# Substitutions in a nanobody against an Erwinia Ig-like protein

The nanobody covers a patch made mostly of loops, with a short stretch of strand, where hydrophobic side chains and prolines lie among polar groups. The target is an Ig-like domain-containing protein from an unclassified Erwinia, and the sequence may be just one domain of it.

Target: QVDDLEVAADGLSITGTGEPGASITVRDADGNVISLPGTVVGEDGNFTVSLNIPQTNGETLSVTQTDEAGNPSDPATVDAGDTTPPAQVDDLEVAADGLSITG

Starting nanobody: QVQLQESGGGLVQAGGSLRLSCAVSGSTISNFAFGWYRQAPGKQREFVASINGYGITVYRDSVKGRFTISRDNAKNTVYLQMNSLKPEDTAVYYCNAQDVRGYYDGGEYDYWGQGTQVTVSS

Structure prediction before any mutation:
Amino acid sequence: QVDDLEVAADGLSITGTGEPGASITVRDADGNVISLPGTVVGEDGNFTVSLNIPQTNGETLSVTQTDEAGNPSDPATVDAGDTTPPAQVDDLEVAADGLSITG
Amino acid sequence: QVQLQESGGGLVQAGGSLRLSCAVSGSTISNFAFGWYRQAPGKQREFVASINGYGITVYRDSVKGRFTISRDNAKNTVYLQMNSLKPEDTAVYYCNAQDVRGYYDGGEYDYWGQGTQVTVSS
Repeated sequence: QVDDLEVAADGLSITGTGEPGASITVRDADGNVISLPGTVVGEDGNFTVSLNIPQTNGETLSVTQTDEAGNPSDPATVDAGDTTPPAQVDDLEVAADGLSITG
Repeated sequence: QVQLQESGGGLVQAGGSLRLSCAVSGSTISNFAFGWYRQAPGKQREFVASINGYGITVYRDSVKGRFTISRDNAKNTVYLQMNSLKPEDTAVYYCNAQDVRGYYDGGEYDYWGQGTQVTVSS
């Protein structure tokens, strides 16, 4: 089980501690996975997991770690703050004045 | 119906570069998170890179500094720029998309492309 959970003020990350090498998954109250894949607990036992949707309305979130053998932990919960959500990157308003970058 | 089609794979010498594309049809992509995964013969599929709608990226340690994931929401396309390629990067590369607005099936619902082969010769 992960510990020391804290949701960032912008609602786009959670910090905590866990088993080095374990993969981190975050779910919202409805059970939807909202974490970016690929986050692994560091050798020092710390992690920062990024979220796909800002959690800025006091939401209760659940965090699991899955060890390298594939065994998931019991979830730990943490509450988000009540803050102002950030703006998304690369919003389509840029195209009106030609600032968008094509690849 | 959301569909993903990878392209840009091929044969390249070690030290070379390739850019993979993942074209998305059936939806706009601003509310999707994307990942690139790869699978070599006889090995399990492994995470390579991911990006969310807020521009945050995560990389597998072995590709950090060499690979760059990016997205162009206006073109409904996600890219993986692969530089300084090594023989161990040889694999089929898969694009994955996850609709972050979705309330279907608790985060088990993913979209996957069919894959594009990358072969790095020594």

All structures and binding effects here come from computation, not measurement. Numbering is sequential along each chain, with no antibody scheme applied.

At the start, binder CDR2 lies across target L12, L36, P37 and the S50–P54 stretch. Framework F47 meets target P37 and G38, and V100 in CDR3 meets target N52 and I53. Each variant is built on, and compared with, the working design, the best one so far.

## 1. I56H and V100P

Binder I56 in CDR2 rests against target L12, L36 and S50, while V100 touches target N52 and I53. Replacing both gives a better predicted binder, which becomes the working design.

H56 hydrogen-bonds to target S50, and P100 keeps only the I53 contact. The pose shifts, and binder Y103 gains a hydrogen bond to the target V33 backbone. The new bonds may help, but neither substitution can be credited alone.

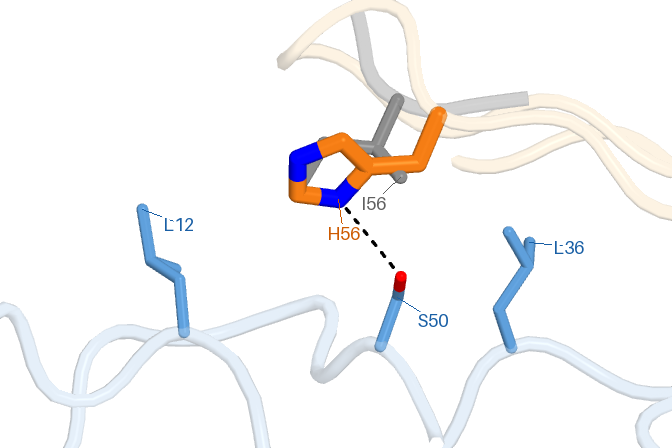
I56H, with the old side chain in gray, the new one in orange, and target L12, L36 and S50 in blue. These views use one predicted model apiece and draw its polar contacts as dashes; the discussion ignores those that don't recur across predictions.

## 2. Y54V

The ring of binder Y54, in CDR2, lies against target L12 and P54. With valine there, predicted affinity decreases sharply.

V54 reaches L12 but not P54. Aromatic rings stack well on proline, and a short branched side chain probably cannot span both residues.

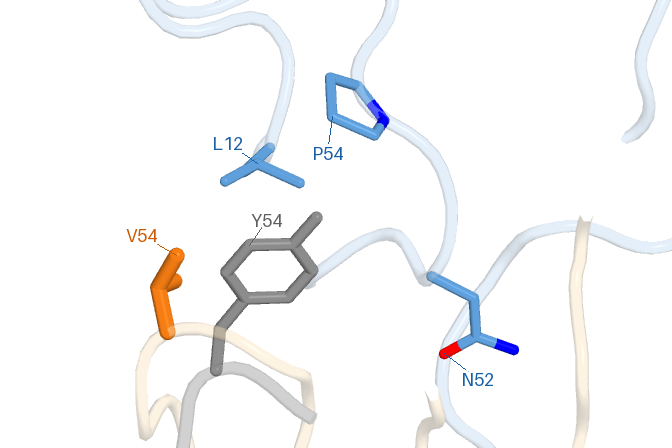
Y54V beside target L12, N52 and P54.

## 3. Y54M

Methionine now replaces the tyrosine that bridges target L12 and P54. The result is a large predicted loss.

M54 also keeps only L12, and binder Y103 loses its bond to the target V33 backbone. A longer hydrophobic chain seems no substitute for the flat ring.

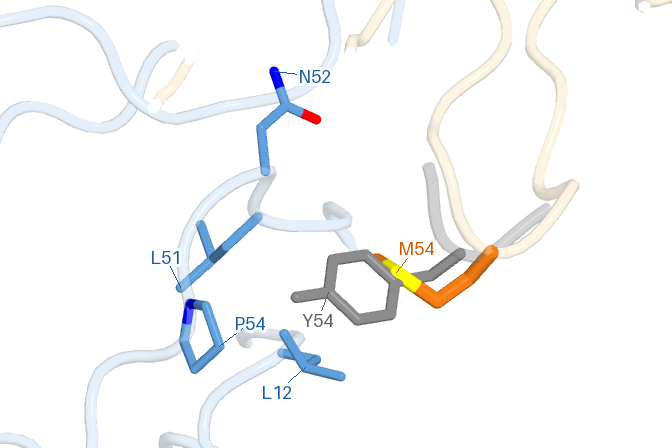
Y54M with target L12, L51, N52 and P54.

## 4. S50M

Binder S50 in CDR2 sits against target L36 and P37 and hydrogen-bonds to the P37 backbone. The methionine variant is a much poorer predicted binder.

It has no reliable pose. Methionine lacks the hydroxyl and is probably too large for this close approach.

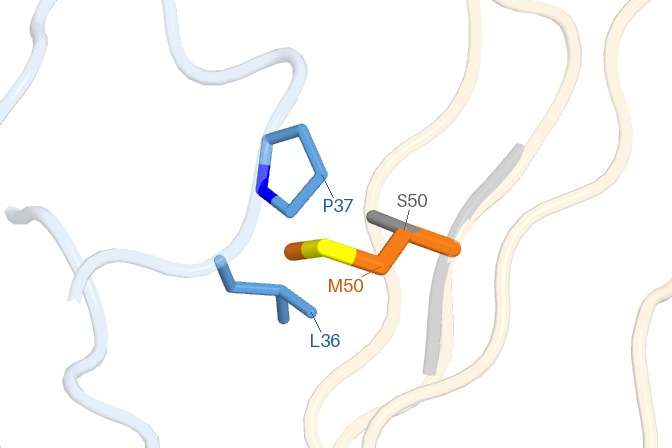
S50M laid onto the working design's pose, near target L36 and P37.

## 5. Y54L, T57A and Y104P

Binder Y54 contacts target L12 and P54, whereas T57 in CDR2 only grazes target L36 and Y104 in CDR3 only grazes I53. Predicted affinity falls steeply when all three change.

The complex cannot be modelled with confidence. Losing the Y54 ring could be enough, though the other substitutions may contribute.

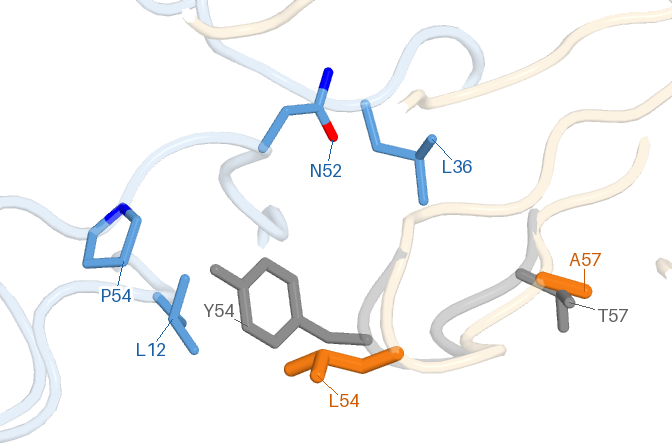
Y54L and T57A overlaid on the working design's pose, with target L12, L36, N52 and P54.

## 6. Y54V, H56F and Y103V

Binder Y54 touches target L12 and P54, H56 bonds to target S50, and Y103 meets target N32 and bonds to the target V33 backbone. This combination brings a large predicted loss.

No dependable pose emerges. Y54V is already costly alone, and F56 and V103 have no polar side-chain groups to offer.

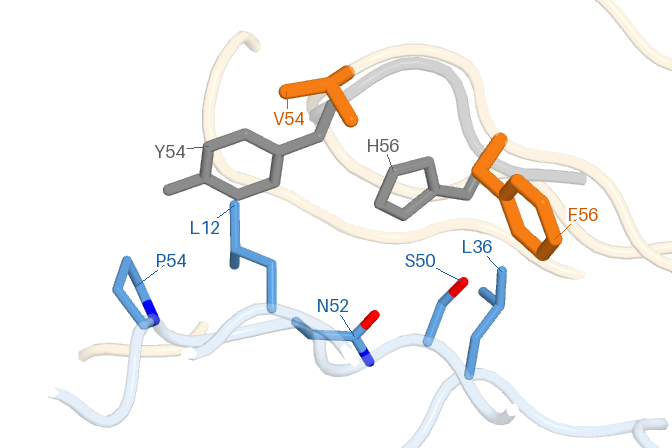
H56F and Y54V placed on the working design's pose, beside target L12, L36, S50, N52 and P54.

## 7. S50T

Threonine adds a methyl group to the binder serine that touches target L36 and bonds to the P37 backbone. Predicted affinity decreases.

T50 still touches L36 and P37, but the hydrogen bond is gone, perhaps because the methyl displaces the hydroxyl. Binder Y103 trades its bond to target V33 for one to D28, Q98 bonds to target N52, and H56 reaches L12, apparently without making up the difference.

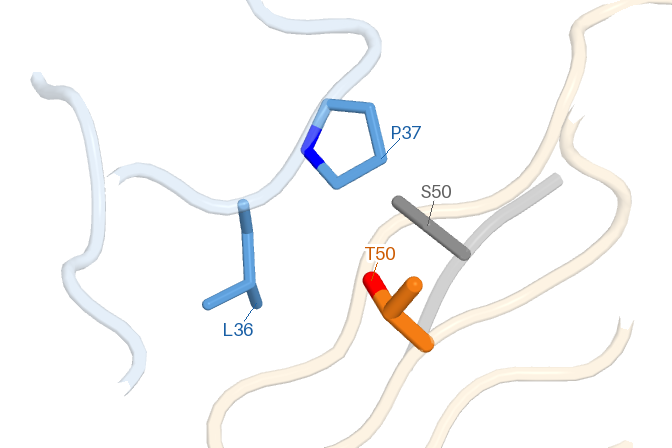
S50T next to target L36 and P37.

## 8. Y54V, H56S and P100V

Here the binder's Y54 starts against target L12 and P54, H56 against target S50, and P100 against I53. The variant is a far poorer predicted binder.

V54 retains only L12, S56 hardly reaches the target, and V100 touches I53 and P54. In the shifted pose, binder S50 loses L36 and its bond to P37. Binder Q98 and Y103 gain bonds to target N52 and D28, but these seem unable to offset the weakened CDR2 contacts.

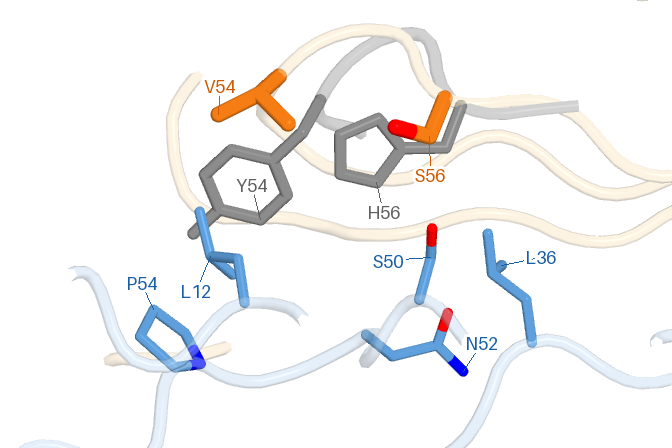
Y54V and H56S with target L12, L36, S50, N52 and P54.

## 9. N52G

Binder N52 in CDR2 touches target L36 and hydrogen-bonds to the L51 backbone. Removing its side chain produces a predicted loss.

G52 makes only glancing contact. The pose moves, binder G53 bonds to target N52, and Y103 loses its bond to target V33. The asparagine amide probably helps hold CDR2 against the target strand.

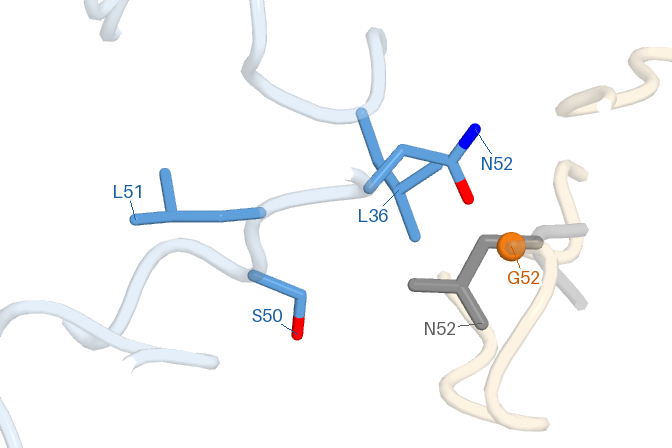
N52G near target L36, S50, L51 and N52.

## 10. I51F, T57R and Y104H

Binder I51 and T57 in CDR2 only brush target L36, and Y104 only brushes I53. Changing them together yields a poorer predicted binder.

The new residues are equally peripheral. The pose shifts, binder Y103 swaps its bond to target V33 for one to D28, and Q98 bonds to target N52. These contacts do not clearly explain the loss.

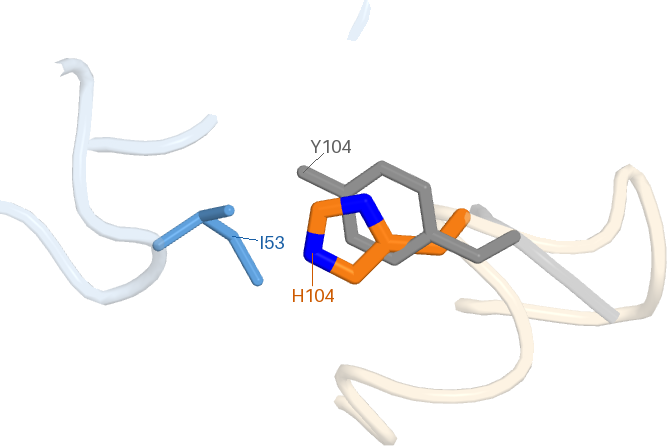
Y104H beside target I53, with the earlier binder laid onto the new pose.

## 11. P100Y

Binder P100 in CDR3 contacts only target I53. With tyrosine in its place, predicted affinity increases, and the variant becomes the working design.

Y100 lies against target N52 and I53 and hydrogen-bonds to that asparagine's backbone. As the pose adjusts, binder H56 reaches L12 and Y103 loses its bond to target V33. A broad ring with a polar tip plausibly suits this mixed surface.

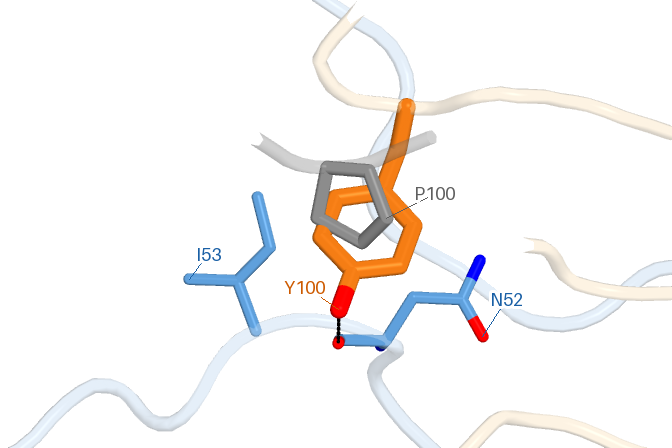
P100Y with target N52 and I53.

## 12. S50F

Phenylalanine replaces binder S50, which nestles against target L36 and P37 and bonds to the latter's backbone. The predicted loss is large.

The pose is too uncertain to read contacts from. As with methionine, extra bulk and a missing hydroxyl are the likely causes.

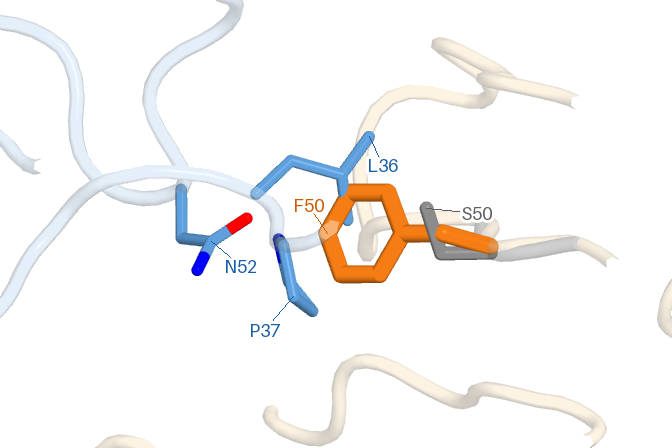
S50F superimposed on the working design's pose, with target L36, P37 and N52.

## 13. S50V and Y54G

Binder S50 contacts target L36 and P37, and Y54 contacts target L12 and P54. Predicted affinity drops heavily for the double substitution.

No convincing pose is found. Both the hydroxyl and the ring are gone, and either might account for the result.

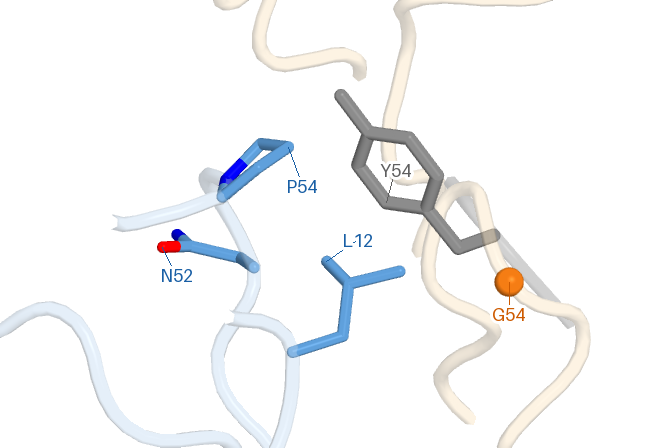
Y54G beside target L12, N52 and P54.

## 14. A33T and Y54A

Binder A33 in CDR1 sits almost out of reach of target L36 and N52, while Y54 covers target L12 and P54. This pair makes a much poorer predicted binder.

In a shifted pose, T33 touches and hydrogen-bonds to target N52, but A54 holds no consistent contact. The missing ring probably outweighs anything threonine adds.

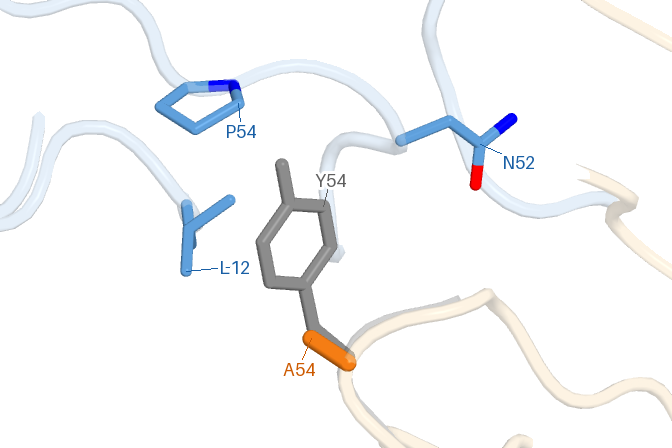
Y54A near target L12, N52 and P54.

## 15. A33V, V58A and Y103L

Binder A33 skims target L36 and N52, V58 in CDR2 rests on L36 and G38, and Y103 touches target N32. Together the substitutions give a predicted gain and are carried into the working design.

Binder V33 now sits against target N52, while A58 and L103 keep their predecessors' partners. The pose shifts: binder N52 leaves L36 and bonds to target N52, and Y100 gains bonds to target N52 and the target V33 backbone. A closer fit around target N52 may explain the gain, but no substitution is isolated.

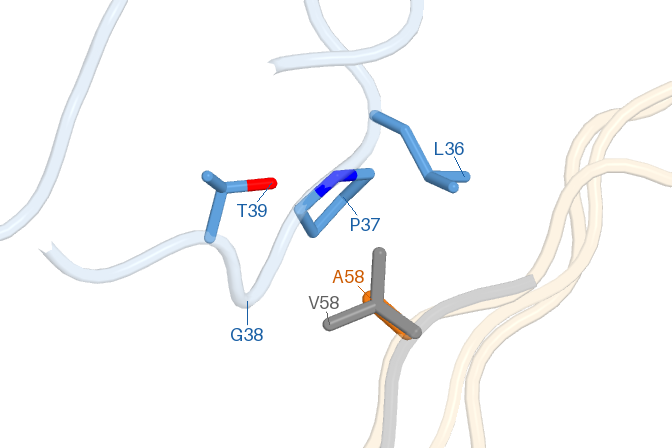
V58A with target L36, P37, G38 and T39.

## 16. S50K, Y100K and L103M

Binder S50 bonds to the target P37 backbone, and L103 touches target N32. Y100 lies against target I34, N52 and I53, bonding to target V33 and N52. Replacing all three causes a large predicted loss.

No trustworthy pose results. Lysine is probably too long for position 50 and a poor stand-in for the ring at 100, though the effects cannot be separated.

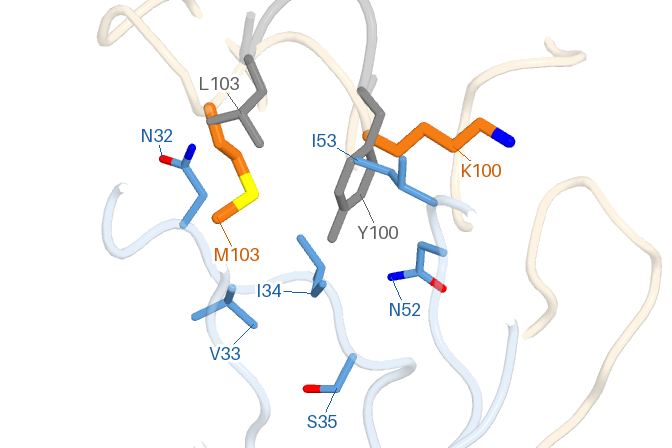
Y100K and L103M laid onto the working design's pose, with target N32, V33, I34, S35, N52 and I53.

## The final design and what the target favors

Variant 15 is the best overall, carrying A33V, I56H, V58A, V100Y and Y103L relative to the start. It is a far better predicted binder than the starting nanobody, with a moderately confident modelled interface.

Final nanobody: QVQLQESGGGLVQAGGSLRLSCAVSGSTISNFVFGWYRQAPGKQREFVASINGYGHTAYRDSVKGRFTISRDNAKNTVYLQMNSLKPEDTAVYYCNAQDYRGLYDGGEYDYWGQGTQVTVSS

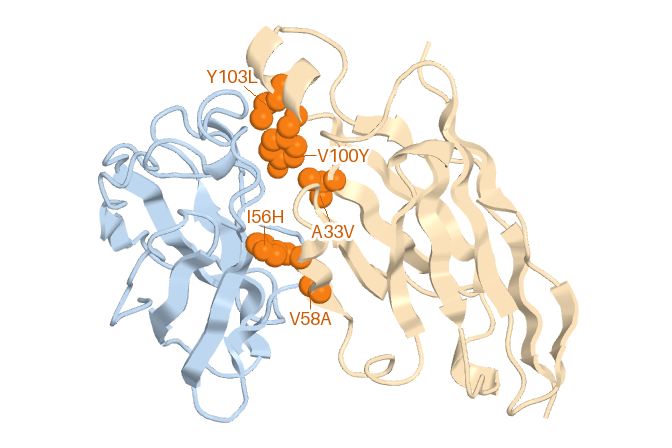
The final complex, with the target pale blue, the binder pale orange, and side chains that differ from the start as orange spheres.

The predictions favor a CDR2 with small, polar S50 bonded to the target P37 backbone, an N52 amide bonded to the L51 backbone, and an aromatic Y54 spanning target L12 and P54. In CDR3, they favor Y100, whose ring and hydrogen bonds engage the surface around target N52 and I53.

Binder F47 covers target P37 and G38, and Y104 touches I53 and bonds to D28, though neither is tested alone. Binder H56, bonded to target S50, and the nonpolar V33, A58 and L103 fit well, but enter only in combinations.

The changes to avoid are enlarging binder position 50, even to threonine, stripping the side chain from 52, and replacing the ring at 54 with a non-aromatic residue. In these models, hydrogen bonds gained elsewhere do not compensate for such losses.